The target is the bacterial periplasmic heavy metal sensor.

Target sequence: MTFAAVSFAILFLLTTMPPARAQNSYSEFERGLQLSDPQRAQVEDIRNRYINDWQNMRRESARKRMELRELSRDPAANAARIGRVQGELRDLDTARHNSYRQYRSEVSRTLNDRQRQQYNTFCDQERRNRMRERSFGTGRHGR

Starting minibinder: NKALEIMEEIVKELEKKPELFSEFFNPILAVFREVLADPDISEEKKEEFMSKLLSFAKTSNQYDALILAMNTS

In silico complex, binder last:
């Protein structure tokens, strides 16, 4: 109880940095799309596939980073293998970006023109907000 | 690990008061991004947090906001 209250106070302190303009705008954005029942079912399937792929790629990347750490104990003996694992990690990073672009494209195809414009406006605003944050604190994003 | 401890507390509070997810969306995602970037946190734990955040996002209709934030930070 007391620790939970203290932890939530720490969360409040962490929020003194300015967020994206209003937390309410996220709720209003998704409610404002007003997906039909068929659209909602399609988008949920698309989201589930994307999340599953995202998790699989993270597990694979983690395994390869562990392999790279082990090989790096003897770089001279393992130089060729290190090069191959580094290439595979770059390929996984490319696949992650492509998976996200495919997700965006699939969602957009389920939307009508009004919904798509709202979706694109939201995504553009979020990208701009993240670029501003990157200008002030690039190490925190880890990307 | 500070990011892990904070994220665990956030999830505990959200289980009690799910409406806080939309109110504190940005700071919650900031902590989650630090969790995702930390090599010392297991992938199983990261997947657990992702599943929990997705369940809160479903209830609050913030799926796409969460997914976008995962990919633009």
């Amino acid at each position: 109880m007391t620790f939970a209250a203290v932890s939530f106070a720490i969360l409040f302190l962490l929020t003194t940095m300015p967020p994206a303009r209003a937390q309410n705008s996220y709720s209003e954005f998704e409610r404002g799309l007003q997906l039909s029942d068929p659209q909602r079912a399609q988008v949920e399937d698309i989201r589930n596939r994307y999340i599953n792929d995202w998790q699989n790629m993270r597990r694979e990347s983690a395994r390869k980073r562990m392999e790279l750490r082990e090989l790096s104990r003897d770089p001279a003996a393992n130089a060729a293998r290190i090069g191959r694992v580094q290439g595979e990690l770059r390929d996984l990073d490319t696949a992650r970006h492509n998976s996200y672009r495919q997700y965006r494209s699939e969602v957009s195809r389920t939307l009508n023109d009004r919904q798509r414009q709202q979706y694109n406006t939201f995504c553009d605003q979020e990208r701009r907000n993240r670029m501003r944050e990157r200008s002030f604190g690039t190490g925190r994003h880890g990307r | 690990n500070k990011a892990l401890e904070i994220m665990e507390e956030i999830v505990k509070e959200l289980e009690k008061k799910p409406e806080l997810f939309s109110e504190f969306f940005n700071p919650i995602l900031a902590v989650f991004r630090e969790v995702l970037a930390d090599p010392d946190i297991s992938e199983e734990k990261k997947e657990e947090f992702m599943s929990k955040l997705l369940s809160f996002a479903k209830t609050s209709n913030q799926y796409d906001a969460l997914i976008l934030a995962m990919n633009t930070s």

All structures and changes in binding described here are computed, not measured.

## Variant 1: D64E, L68V

In a word, the prediction for D64E with L68V is better. Binder E64 keeps the salt bridge to target R47 and the hydrogen bond to Y103, adds a hydrogen bond to Y119, and lies against F29 and F122. Its extra methylene plausibly reaches further into this aromatic pocket. Binder V68 stays on target C123 and E126 but trades F122 for R127. The changes share the credit, and this variant replaces the starting design as the reference.

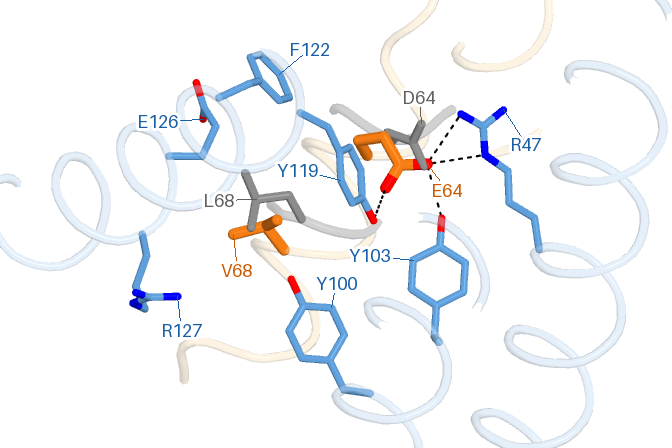
D64E and L68V, with old side chains in gray, new ones in orange, and target residues including R47, Y103, Y119 and F122 in blue. Dashes in these pictures mark polar contacts in a single prediction; the discussion ignores those that don't recur across predictions.

## Variant 2: I28L, E64R

Consider I28L with E64R: predicted affinity falls far below that of the reference. No reliable binding pose emerges. Binder I28 has no lasting target contact, so suspicion falls on E64R, which would put a positive charge beside target R47 in place of a salt bridge. Both changes are dropped.

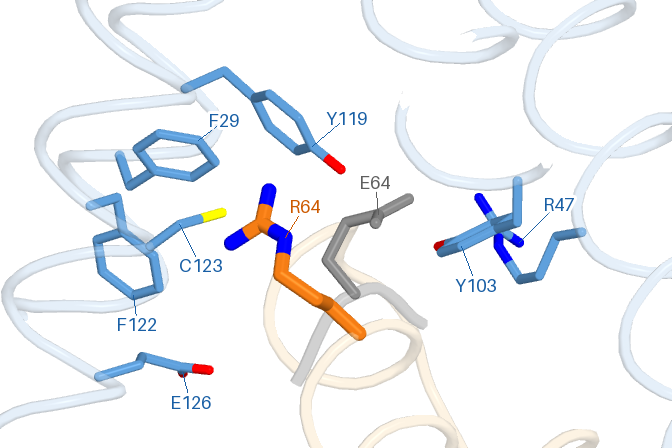
E64R among target F29, R47, Y103, Y119 and F122.

## Variant 3: E9K, K46M

With E9K and K46M, modelled binding comes out about equal to the reference. Binder K9 picks up target L11, and M46 rests against target R58 where lysine placed a like charge. Elsewhere, binder N61 gains a hydrogen bond to the backbone of target Y26, while binder L36 loses its packing against target R58. Gains and losses may cancel, and the reference stays.

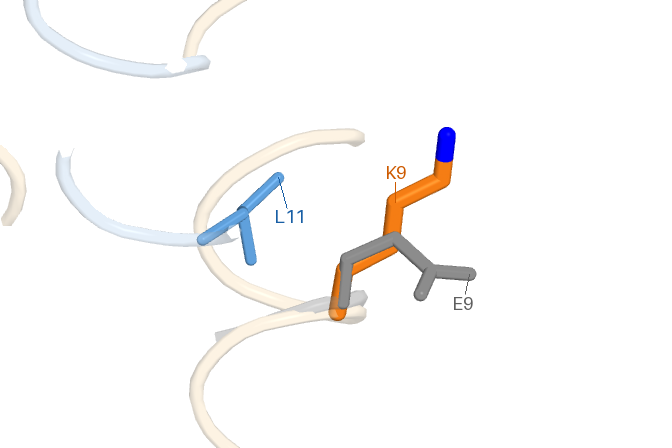
E9K beside target L11.

## Variant 4: I28M, I67D

I28M with I67D, against the reference: predicted to be far worse. The binder can no longer be placed with confidence. In the reference, binder I67 sits among target Y50, Y100 and Y103, while I28 has no stable partner. Burying a charged aspartate among those rings is the likelier cause. Neither change is kept.

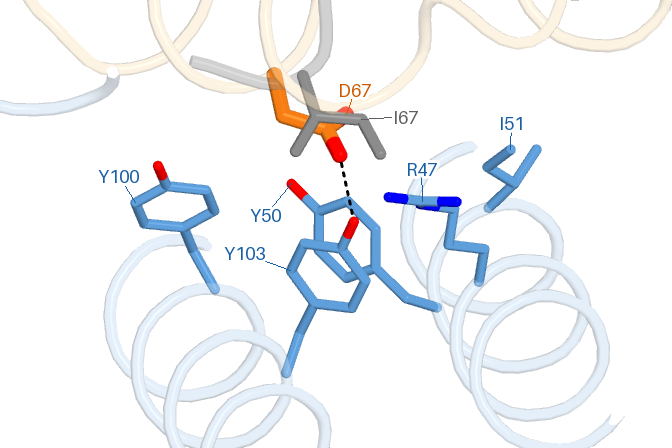
I67D with target R47, Y50, I51, Y100 and Y103.

## Variant 5: E19Q, E23D

Summed up in a word, E19Q with E23D is neutral in the prediction. Binder Q19 grazes target P19, where glutamate had no steady contact. Binder residue 23 goes from brushing target Q23 to brushing P19, A20 and A22. Such light contacts with a loop probably contribute little, and the reference is unchanged.

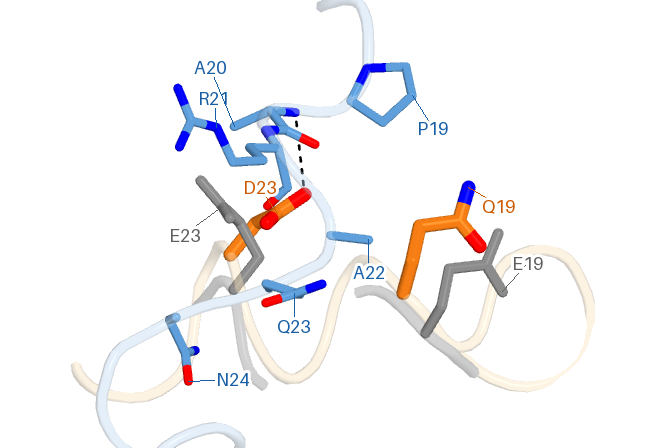
E23D and E19Q near the target stretch from P19 to N24.

## Variant 6: L20F, E47K

Take L20F with E47K: computed affinity rises above that of the reference. The contacts do not explain why. Binder residue 20 loses its packing against target L14, and residue 47 exchanges a salt bridge with target R59 for a like-charge pairing. There are gains elsewhere, as binder E9 meets target I10 and binder E64 meets target C123. Both changes enter the reference.

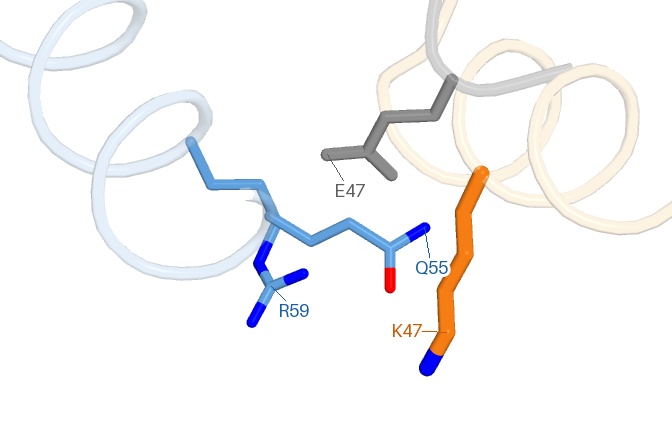
E47K beside target Q55 and R59.

## Variant 7: P39Q, M50N, E64Y

With P39Q, M50N and E64Y, predicted binding is far weaker than for the reference. There is no dependable pose to inspect. Binder P39 only skims target M66 and R69, so the other positions have more to lose. Asparagine probably covers target W54 less well than binder M50 does, and tyrosine at 64 cannot form the salt bridge to target R47. All three are discarded.

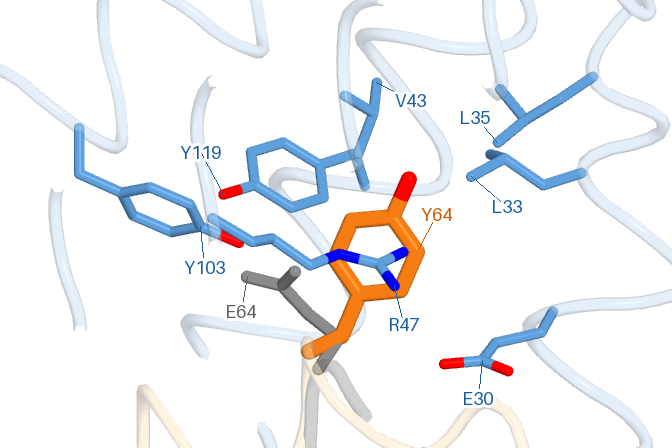
E64Y with target residues including E30, R47, Y103 and Y119.

## Variant 8: E9H, E43D, Q62G

E9H, E43D and Q62G, versus the reference: computed to be far worse. The pose becomes uncertain. In the reference, binder E9 touches target I10, binder E43 forms a salt bridge with target R58, and binder Q62 lies on target Y26. Aspartate may be too short for that bridge, and glycine may loosen the binder helix carrying E64 and I67, but the effects cannot be separated. The reference stands.

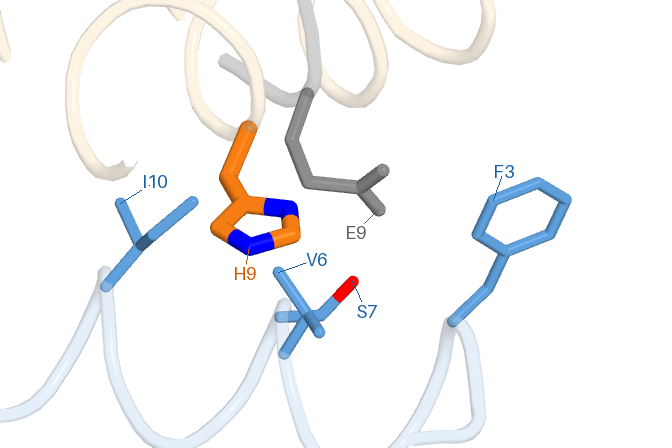
E9H near target F3, V6, S7 and I10.

## Variant 9: N61E, V68A

In short, N61E with V68A is predicted to be far worse than the reference. No trustworthy pose is found. Binder N61 sits in a loop just touching target Y26, S27 and E30, so a glutamate there could be repelled by E30. Alanine at 68 would also offer less surface to target C123, E126 and R127. Either could be responsible, and neither is retained.

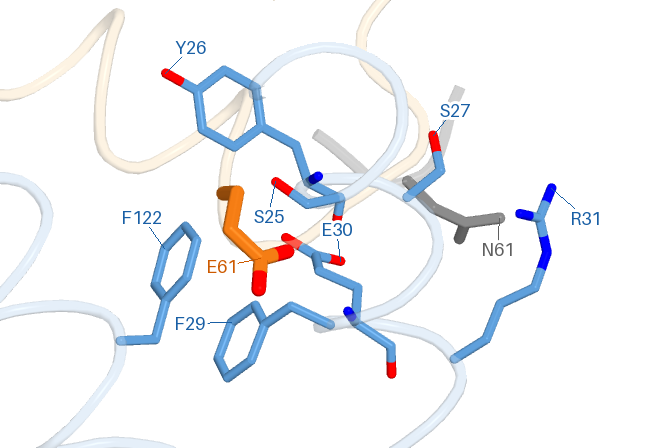
N61E, with the variant laid onto the earlier design's pose, near target Y26, S27, F29 and E30.

## Variant 10: N61E, E64D

Consider N61E paired with E64D: expected affinity drops far below that of the reference. Again the placement is unreliable. Shortening binder E64 could cost its hydrogen bond to target Y119 and much of its aromatic packing. However, the starting design docks with D64, which casts suspicion on N61E, shared with the previous variant but not tested alone. Both changes are set aside.

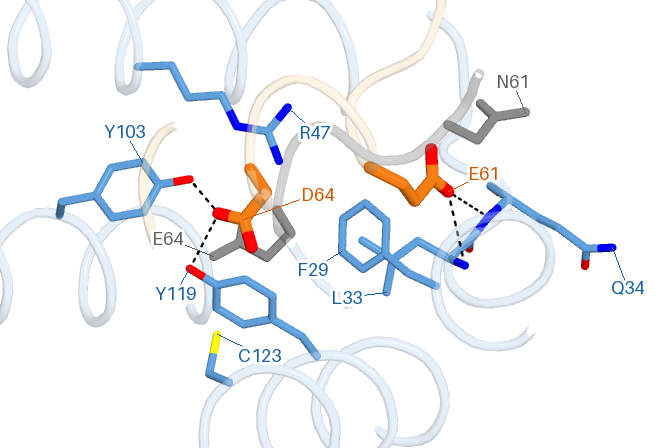
E64D and N61E with target residues including F29, R47, Y103 and Y119.

## Variant 11: R33P, L54K, E64Y

With R33P, L54K and E64Y, modelled binding is weaker than for the reference. The binder adopts a different pose, in which none of the new residues holds a steady contact. The like-charge pairing of binder R33 with target R130 disappears, but so do the packing of binder L54 on target I51 and the whole network around binder E64. Proline may also disturb its helix. The reference is kept.

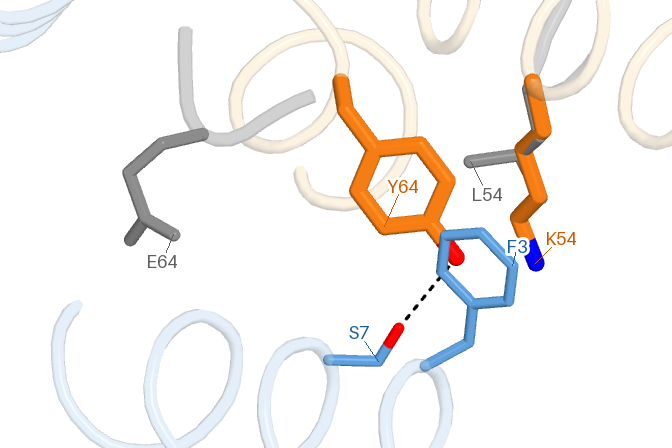
E64Y and L54K, with the old binder laid onto the new pose and target F3 and S7 drawn.

## Variant 12: F24S, P27A, I67V

The one-word prediction for F24S, P27A and I67V against the reference is worse. Binder S24 only grazes target L14, which phenylalanine lay against, and binder A27 loses proline's contact with target M17. Binder V67 stays among target Y50, Y100 and Y103, exchanging R47 for I51. Each change trims nonpolar surface, which may account for the result. None is carried forward.

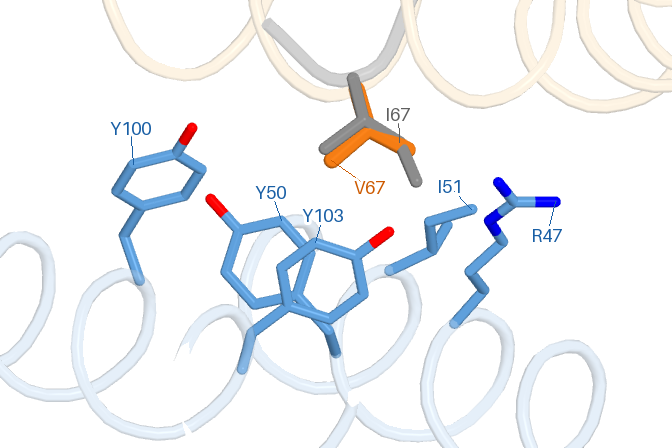
I67V among target R47, Y50, I51, Y100 and Y103.

## Variant 13: N61Y, T72D

Take N61Y with T72D: predicted affinity is lower than for the reference. Locally both look attractive, since binder Y61 settles against target Y26, F29 and F122, and binder D72 forms salt bridges with target R127 and R130. But the pose shifts, binder F25 leaves target Y26, and binder N26 loses its hydrogen bond to target R130. These losses may outweigh the gains, and the variant is dropped.

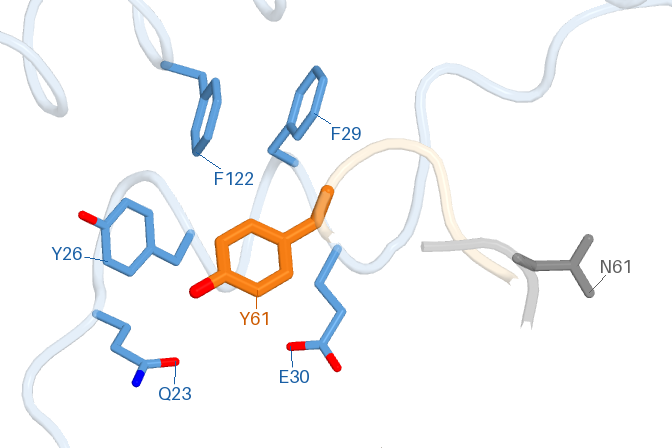
N61Y, with the old binder laid onto the new pose, near target Y26, F29 and F122.

## Variant 14: M70W, N71V

M70W with N71V, compared with the reference: predicted to be far worse. Binder residue 70 contacts target W54 before and after. Binder V71 keeps target Y100 and adds Y50 and a backbone hydrogen bond to R96, but loses asparagine's hydrogen bond to target R127. That loss, or crowding by tryptophan, may contribute, though the contacts do not account for so large a drop. Neither change is adopted.

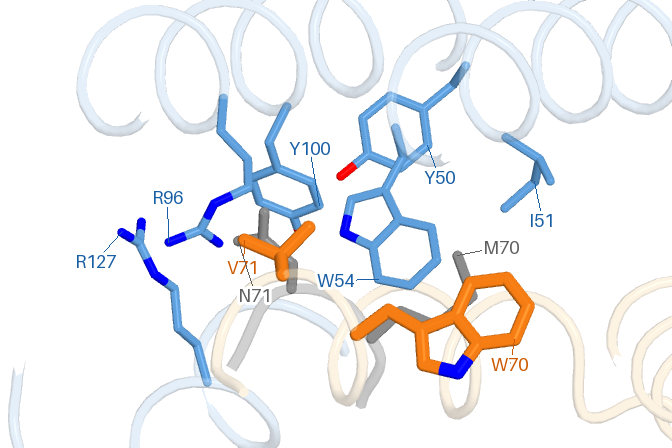
N71V and M70W with target Y50, W54, R96, Y100 and R127.

## Variant 15: E23K, N61G

With E23K and N61G, computed binding comes out stronger than for the reference. Binder K23 rests on target A20, whereas glutamate only brushed Q23. Binder G61 keeps the same faint contacts with target Y26, S27 and E30. The new packing may help, or glycine may ease the loop leading into the binder's last helix. The pair becomes part of the reference.

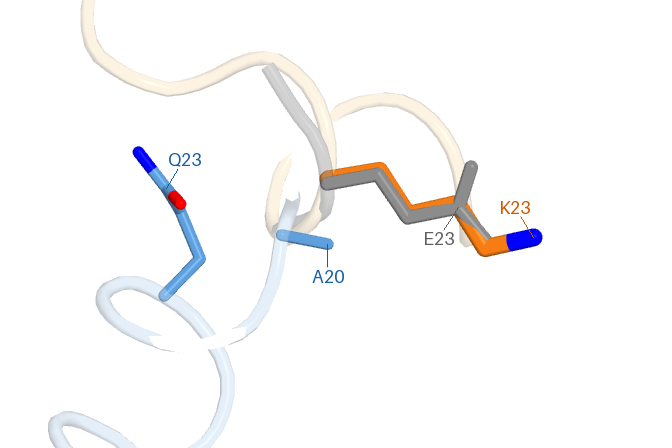
E23K beside target A20 and Q23.

## Variant 16: K47E, Y63I, L66F

Put in a word, K47E, Y63I and L66F together are predicted to be better than the reference. The pose shifts, and the restored binder E47 forms a salt bridge with target R58, which binder E43 gives up. Binder I63 keeps target R47 and adds the nonpolar I51 but loses a backbone hydrogen bond to E30. Binder F66 just reaches target W54.

Glutamate looks well suited to this arginine-rich helix, yet opposite swaps at 47 each appear in an improved variant, so the accompanying changes may matter more. All three join the reference.

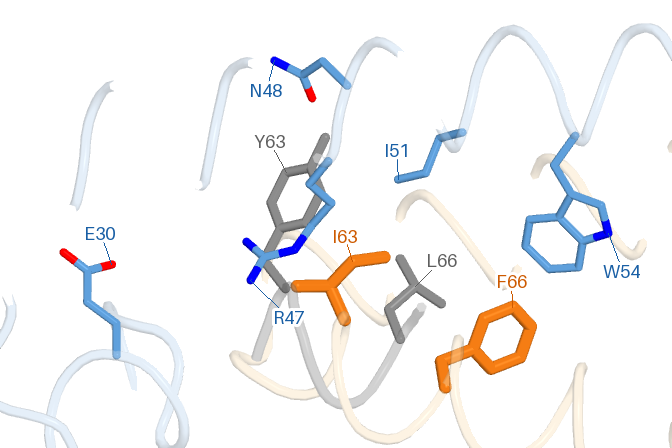
Y63I and L66F with target E30, R47, I51 and W54.

## Variant 17: E34I, E43F, A65W

Consider E34I, E43F and A65W: predicted affinity is far lower than for the reference. Binder I34 loses target F3, and F43 cannot keep the salt bridge that glutamate now makes with target R65. Binder W65 adds target A22, Y26 and F122 to alanine's contact with E126. Its bulk may drive the accompanying shift in pose, in which the binder's first helix loses contacts with target S7, L11 and L14. The changes are not kept.

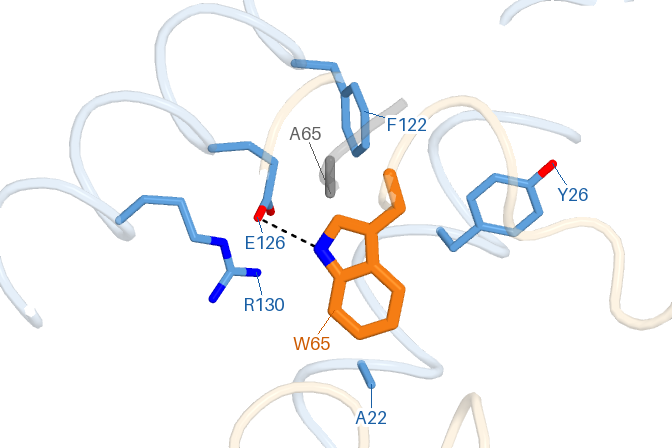
A65W among target A22, Y26, F122, E126 and R130.

## Final design

The best design is variant 16, predicted to bind far better than the start and modelled with a confident interface. It carries L20F, E23K, N61G, Y63I, D64E, L66F and L68V.

Final sequence: NKALEIMEEIVKELEKKPEFFSKFFNPILAVFREVLADPDISEEKKEEFMSKLLSFAKTSGQIEAFIVAMNTS

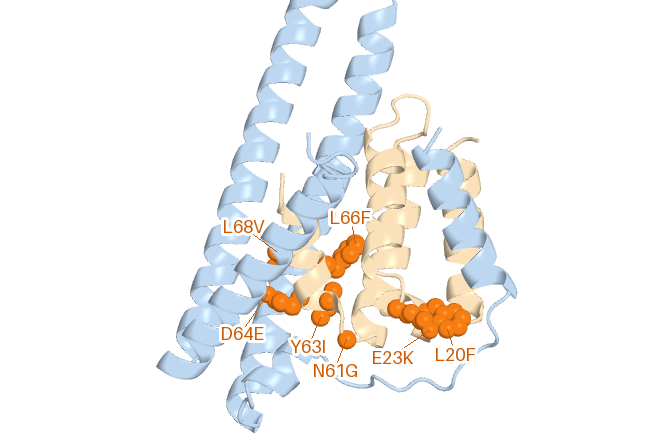
The final complex, with the target in pale blue, the binder in pale orange, and side chains that differ from the start as orange spheres.

## What the predictions favor

Because changes come in groups, preferences at single positions are inferences. The binder's last helix appears to carry the interface. The predictions favor glutamate at 64, pairing with target R47 and hydrogen bonding to Y103 and Y119, and isoleucine at 67 among target Y50, Y100 and Y103. Around them they favor moderate nonpolar side chains at binder 63, 68 and 70, a small one at 65, and asparagine at 71.

Beyond that helix, the final model pairs binder E43 and E47 with target R65 and R58, although 47 also tolerates lysine. Binder F20 and F24 cover the nonpolar target L14 and M17, and the favored loops carry lysine at 23 and glycine at 61.

The predictions disfavor variants with arginine or tyrosine at binder 64, an acid at 61 or 67, tryptophan at 65 or 70, or polar replacements for F24, M50 and L54. They also caution against adding bulky side chains whose new contacts come at the cost of existing ones.